An arginine on a strand of bacterial translation initiation factor IF-1 marked this site, offering a binder both a long, charged side chain and a stretch of backbone to pair with. The binder was a 123-residue nanobody, numbered here sequentially and not by an antibody scheme. All structures and effects described are a structural model's predictions, plausible but never measured.

Target: MAKEAKIRVEGKVLKVNHDVYEVELPNKAIIMAHVSGQMRMNVIRILPGDTVVVEMSPYDLKRGRITYRK

Starting nanobody: QLQLVESGGGLVQAGGSLRLSCTASGFPAAMGWFRQGPGKEREFVASIIWIVGITYYADSVKGRFTISRDNAKNTLYLQMNSLKSEDTAVYYCAATRIFDLDEAEKESGYSYWGKGTRVTVSS

At the start, binder residues 97 to 101 ran along the target's Lys6 to Glu10, forming backbone hydrogen bonds with Lys6 and that arginine, Arg8. The binder's Ile49 rested on target Ile7, while its Ile51, Val52 and Ile54 met the target loops around Asn27 and Leu61. Every swap was made in the binder, on the best design so far, called the template.

## Mutant 1

With tyrosine in place of Ile54, tryptophan in place of Ile98 and glutamate in place of Asp100, binding was predicted to weaken. The complex could not be modelled reliably. Ile54 had rested on target Leu25, Pro26 and Asn27, where a ring may have fitted poorly.

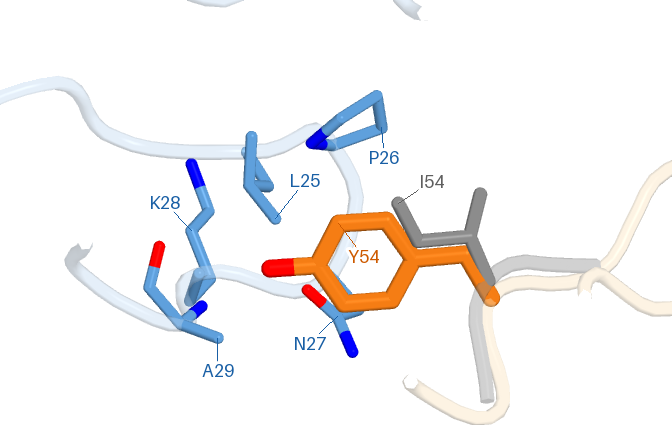
Tyrosine in place of Ile54, laid onto the template's pose near target Leu25, Pro26 and Asn27, with the old side chain gray, the new orange and the target blue. Each close-up shows one of several predicted models, with close polar atoms joined by dashes; the discussion ignores those that don't recur across predictions.

## Mutant 2

For predicted binding, leucine in place of Ile49, threonine in place of Ile54 and valine in place of Leu101 were harmful together. No dependable pose emerged. Leu101 had spanned target Arg8, Val9, Glu10 and Val53, a patch that the shorter valine might cover less well.

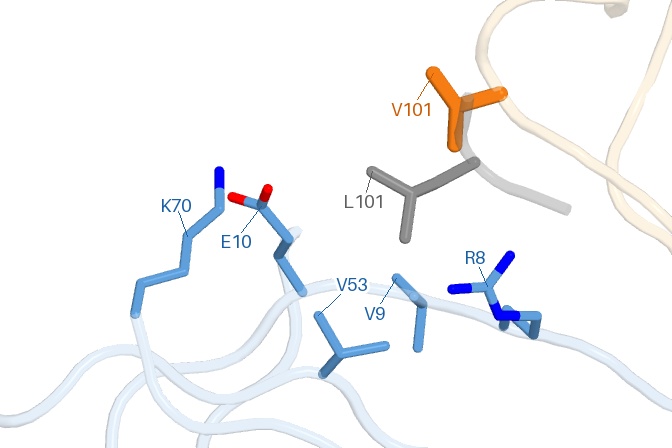
Valine in place of Leu101, beside target Arg8, Val9, Glu10 and Val53.

## Mutant 3

In the model, histidine in place of Tyr56 and glutamate in place of Phe99 appeared to compromise binding, leaving the binder's placement uncertain. Tyr56 had only grazed target Val9, but Phe99 had lain against target Ile7 and Val9, probably unsuitable neighbours for a charge.

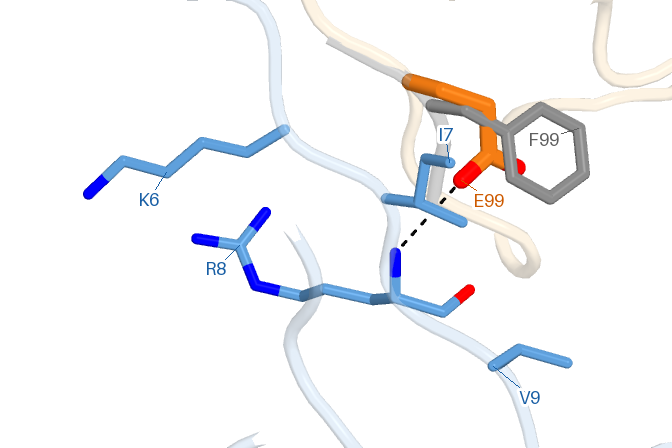
Glutamate in place of Phe99, along target Lys6 to Val9.

## Mutant 4

What tyrosine in place of both Ile54 and Ile98, with glutamate in place of Leu101, did to computed binding was weaken it. The pose was unresolved, though a carboxylate near target Val9 and Val53 would plausibly have shed water for little return.

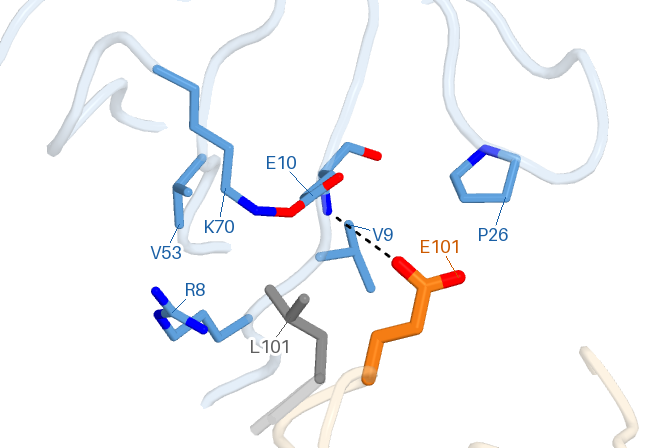
Glutamate in place of Leu101, near target Arg8, Val9, Glu10 and Val53.

## Mutant 5

Swapped into the template, asparagine in place of Ile51, proline in place of Phe99 and aspartate in place of Leu101 impaired predicted binding. No trustworthy complex resulted. Proline lacks an amide hydrogen, so it may have disrupted the backbone pairing with target Lys6 and Arg8.

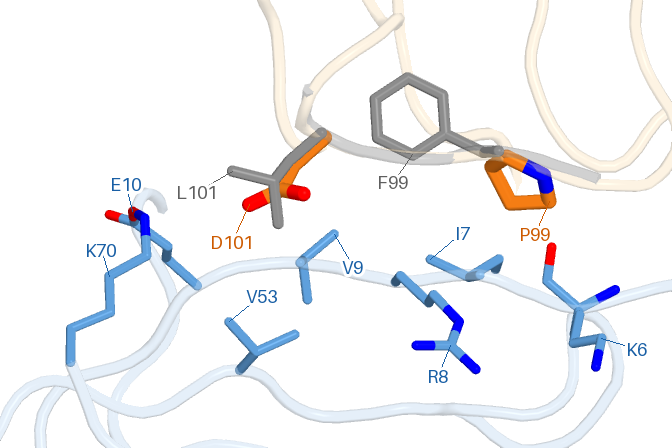
Aspartate in place of Leu101 and proline in place of Phe99, overlaid on the template's pose along target Lys6 to Glu10.

## Mutant 6

When tryptophan in place of Val52 and threonine in place of Ile98 entered the template, modelled binding was weakened and the pose became doubtful. Val52 had touched target Leu61 and made a backbone hydrogen bond to target Asn27. Tryptophan was perhaps too bulky there.

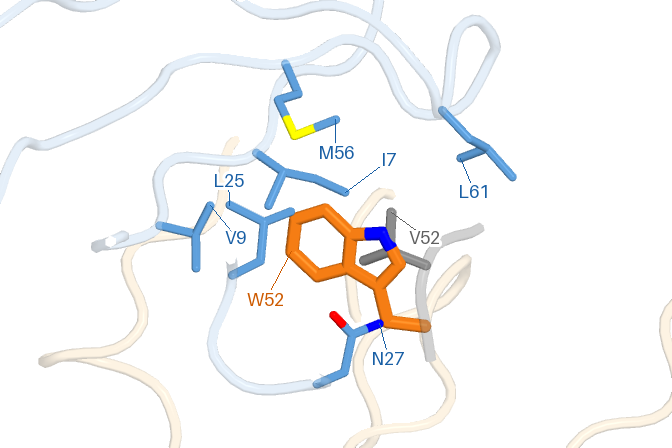
Tryptophan in place of Val52, among target Leu25, Asn27, Met56 and Leu61.

## Mutant 7

With leucine in place of Val52 and asparagine in place of Ile98, binding was predicted to improve. Leu52 kept valine's contacts and also reached target Leu25 and Met56, apparently filling a hydrophobic hollow. Asn98 traded packing on target Lys3 and Lys6 for a hydrogen bond to the Lys6 backbone. Either gain might have outweighed Ile51 leaving target Tyr59 and Ile54 leaving target Leu25. This mutant became the template.

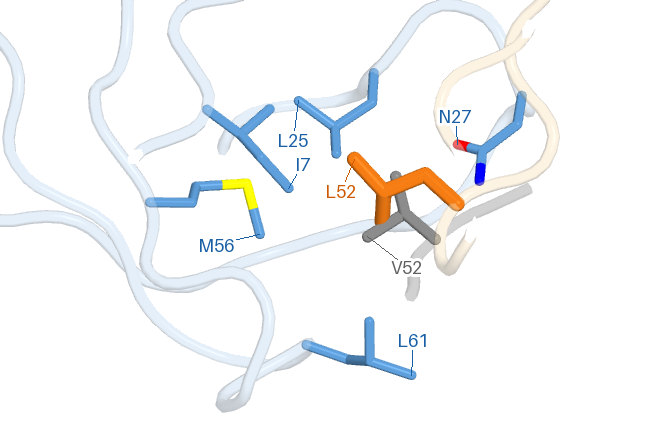
Leucine in place of Val52, among target Leu25, Asn27, Met56 and Leu61.

## Mutant 8

For computed binding, valine in place of Ile49, tyrosine in place of Leu52 and glutamine in place of Ile54 were very harmful. The binder had no convincing position. Aliphatic contacts with target Ile7, Leu25 and Pro26 may all have suffered at once.

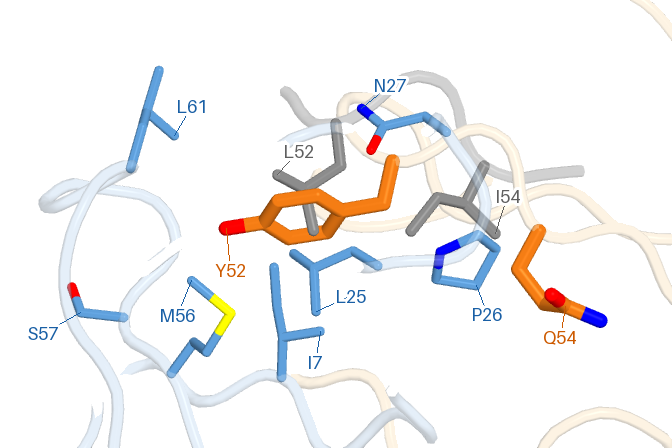
Tyrosine in place of Leu52 and glutamine in place of Ile54, near target Leu25 to Asn27.

## Mutant 9

By the model's account, lysine in place of Arg97 and alanine in place of Phe99 appeared to compromise binding. Position 97 stayed marginal. Ala99 kept the backbone bonds and the contact with target Ile7 but not Val9, and Ile51 left target Pro58. The lost packing, with nothing to offset it, may explain the decline.

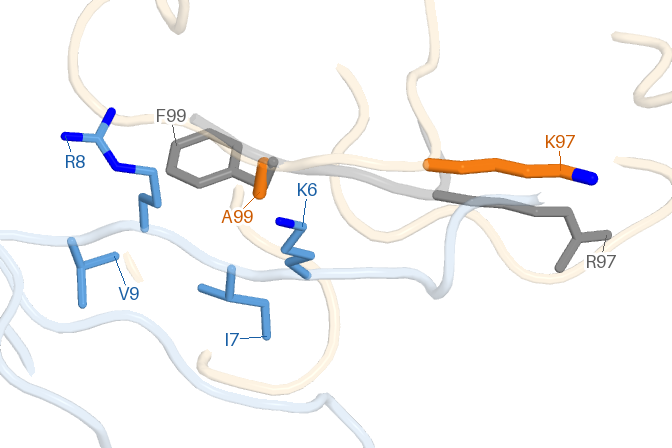
Alanine in place of Phe99 and lysine in place of Arg97, along target Lys6 to Val9.

## Mutant 10

What aspartate in place of Thr96, alanine in place of Phe99 and isoleucine in place of Leu101 did to predicted binding was strengthen it. Ala99 again gave up target Val9, but now Ile49 covered it, and Ile101 regained a lapsed contact with target Val53. This repacking may have compensated, although Leu52 lost target Leu25 and Met56, and Ile51 lost target Pro58. Position 96 made no lasting contact before or after. All three swaps were carried forward.

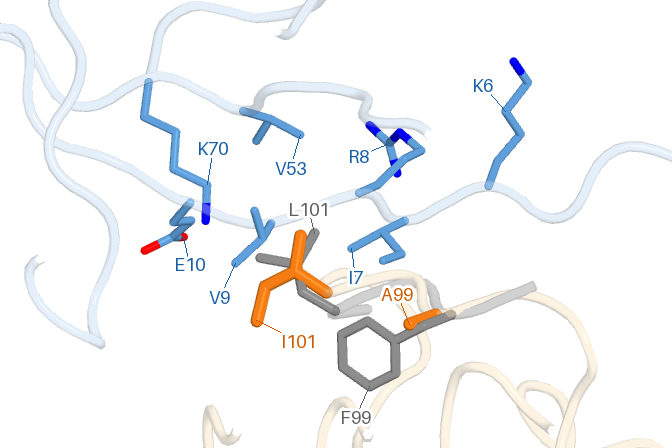
Isoleucine in place of Leu101 and alanine in place of Phe99, beside target Lys6 to Glu10 and Val53.

## Mutant 11

Swapped into the template, lysine in place of Arg97 and leucine in place of Glu103 hardly altered expected binding. Lysine, like arginine, only brushed target Lys3, Ala5 and Lys6, and position 103 stayed out of the interface. Neither swap was kept.

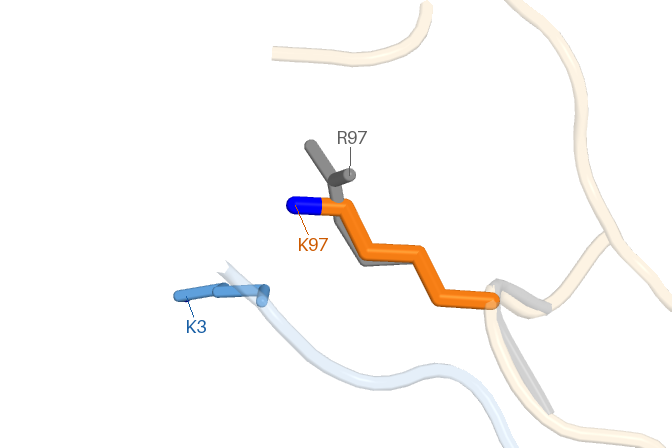
Lysine in place of Arg97, near target Lys3.

## Mutant 12

When leucine in place of Ile49, phenylalanine in place of Leu52 and tyrosine in place of Ile101 were introduced, predicted binding was greatly weakened. The rings found new partners, including target Met56 for Phe52 and target Lys70 for Tyr101. However, Phe52 missed target Leu61, Leu49 lost its hold on target Ile7 and Val9, and Asp102 lost a salt bridge to target Arg8. The added bulk may have displaced more useful contacts.

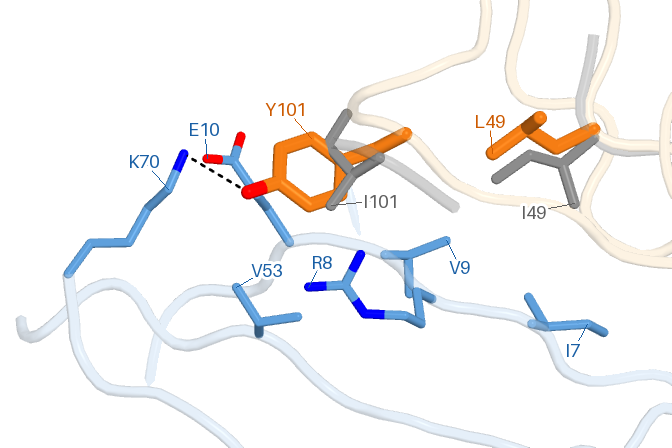
Tyrosine in place of Ile101 and leucine in place of Ile49, beside target Ile7 to Glu10 and Lys70.

## Mutant 13

With histidine in place of Ile54 and arginine in place of Ala99, binding was expected to weaken sharply. No clear arrangement survived. Arginine may have been too long and polar for the spot where alanine had met target Ile7.

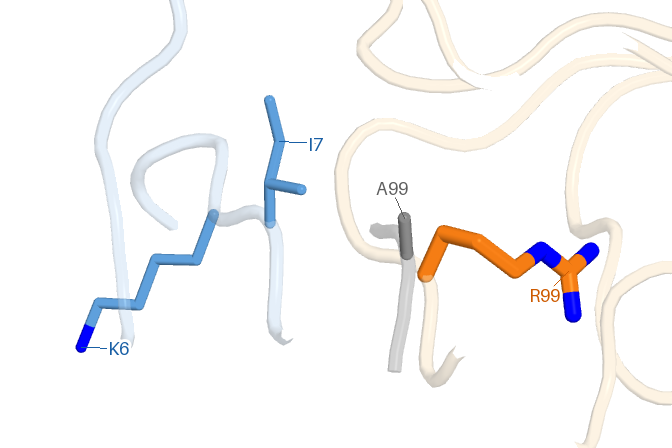
Arginine in place of Ala99, beside target Lys6 and Ile7.

## Mutant 14

For modelled binding, isoleucine in place of Arg97 and aspartate in place of Ala99 were severely harmful, and the pose was unreliable. Since Arg97 had made little contact, a charge beside target Ile7 seemed the likelier cause.

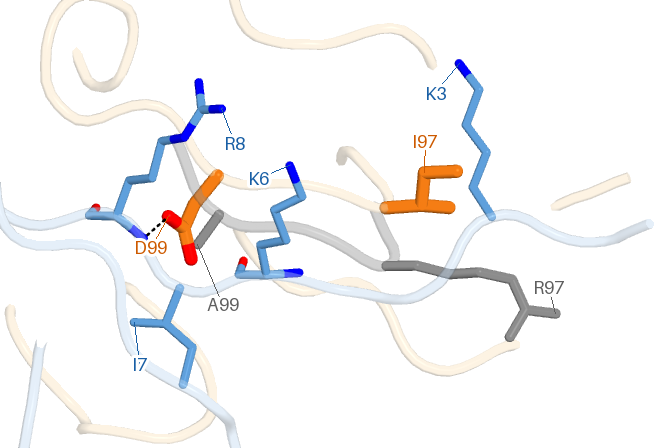
Aspartate in place of Ala99 and isoleucine in place of Arg97, near target Lys3 and Lys6 to Arg8.

## Mutant 15

As computed, asparagine in place of Asp100, leucine in place of Ile101 and alanine in place of Lys106 appeared to compromise binding badly. The complex was poorly defined. Leucine had served in earlier templates and Lys106 had no regular target partner, so suspicion fell on removing Asp100's salt bridge to target Arg8.

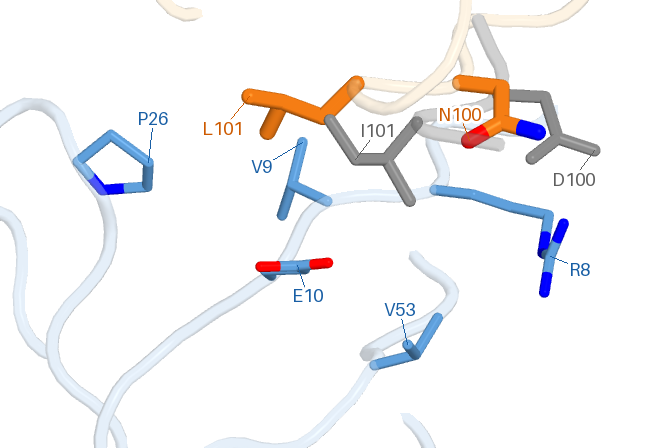
Leucine in place of Ile101 and asparagine in place of Asp100, beside target Arg8 to Glu10.

## Mutant 16

What threonine in place of Ile54, phenylalanine in place of Arg97 and glutamate in place of Ala99 did to predicted binding was weaken it greatly. Without a credible pose, a charge near target Ile7 and thinner packing on target Pro26 remained only possible explanations.

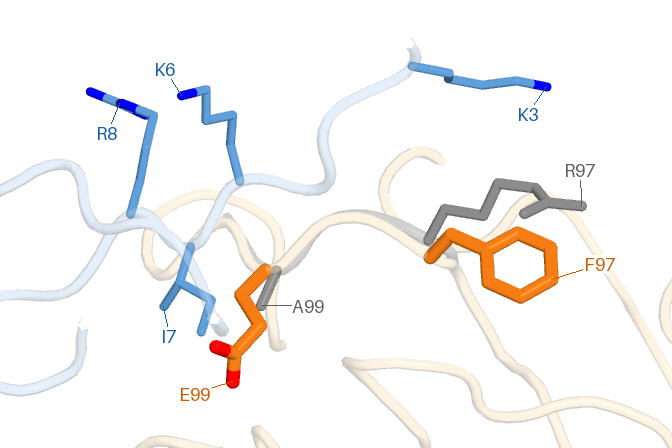
Phenylalanine in place of Arg97 and glutamate in place of Ala99, overlaid on the template's pose near target Lys3 and Lys6 to Arg8.

## Mutant 17

Swapped into the template, arginine in place of Ile54, isoleucine in place of Asn98 and leucine in place of Ile101 strongly impaired computed binding. The binder could not be placed securely. Isoleucine's side chain cannot reproduce Asn98's hydrogen bond to target Lys6, and arginine may have sat poorly on target Pro26.

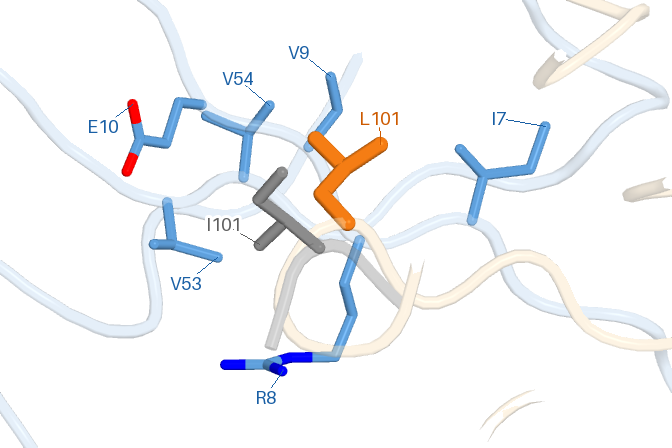
Leucine in place of Ile101, laid onto the template's pose beside target Ile7 to Glu10 and Val53.

## Mutant 18

When lysine in place of Ile51 and isoleucine in place of Ala104 were introduced, predicted binding was improved. Lys51 still touched target Leu61, and now both leaned on target Pro58 and hydrogen-bonded to its backbone, a role that seemed to suit a hydrocarbon stem with an amine tip. Leu52 recovered target Leu25, Ile101 lost target Val9, and position 104 remained outside the interface. Both swaps joined the template.

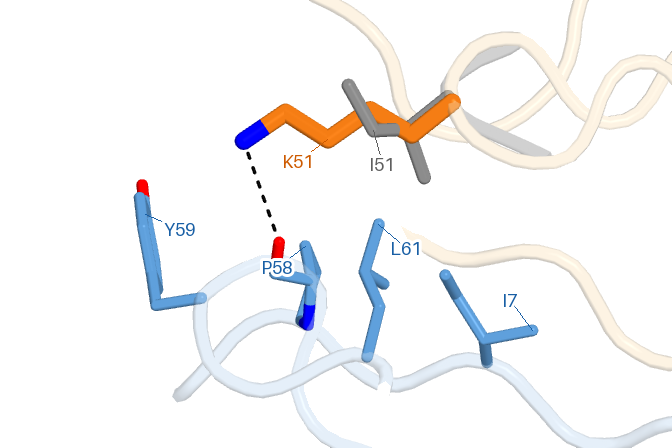
Lysine in place of Ile51, near target Pro58, Tyr59 and Leu61.

## Mutant 19

With threonine in place of Pro28, glycine in place of Ala29 and lysine in place of Arg97, binding was predicted to improve. None of the three engaged the target firmly, so their own contacts did not explain the gain. The binder's Phe27 settled onto target Ala5 and Pro58, perhaps because its loop had become more flexible. All three were kept.

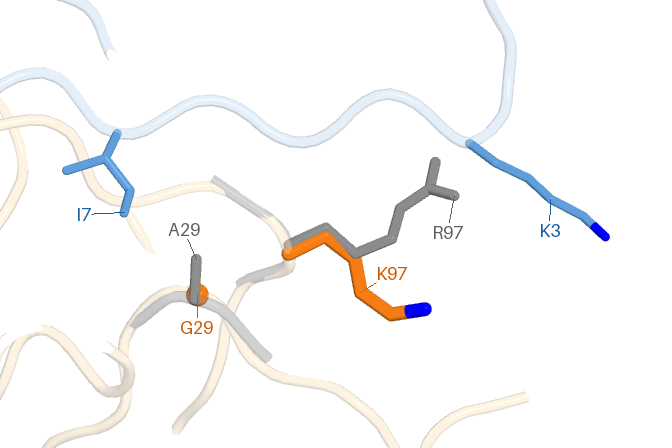
Lysine in place of Arg97 and glycine in place of Ala29, near target Lys3 and Ile7.

## The best design and what IF-1 favored

Mutant 19 was the best design, with a confidently modelled interface and far better predicted binding than the start.

Final nanobody: QLQLVESGGGLVQAGGSLRLSCTASGFTGAMGWFRQGPGKEREFVASIIWKLGITYYADSVKGRFTISRDNAKNTLYLQMNSLKSEDTAVYYCAADKNADIDEIEKESGYSYWGKGTRVTVSS

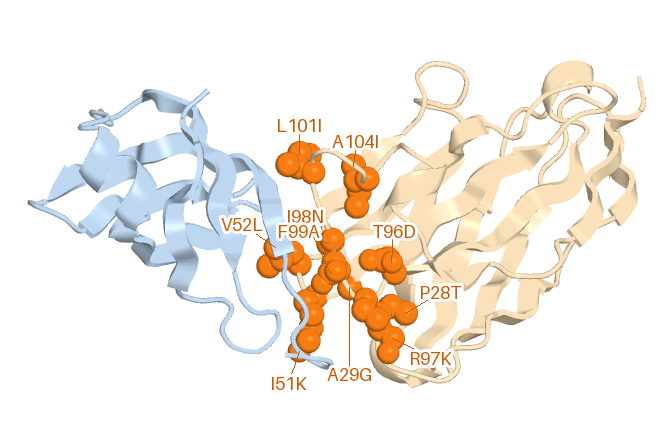
The final complex, with the target pale blue, the binder pale orange and side chains that differ from the start as orange spheres.

The predictions favored a binder that paired its backbone at 99 and 101 with target Lys6 and Arg8. Nonpolar Ala99 and Ile101 covered target Ile7, Val9 and Val53, Asn98 bonded to the target's backbone, and Asp100 and Asp102 formed salt bridges with target Arg8. Alongside, aliphatic Ile49, Leu52 and Ile54 covered target Ile7, Leu25, Pro26 and Leu61, while Lys51 and Phe27 engaged target Pro58.

The predictions disfavored mutants with charge or proline at binder position 99, aromatic rings at 52, acids, valine or tyrosine at 101, or any tested replacement of Ile49, Ile54 or Asp100. Because every mutant combined swaps, these preferences were inferred from patterns, and none was isolated.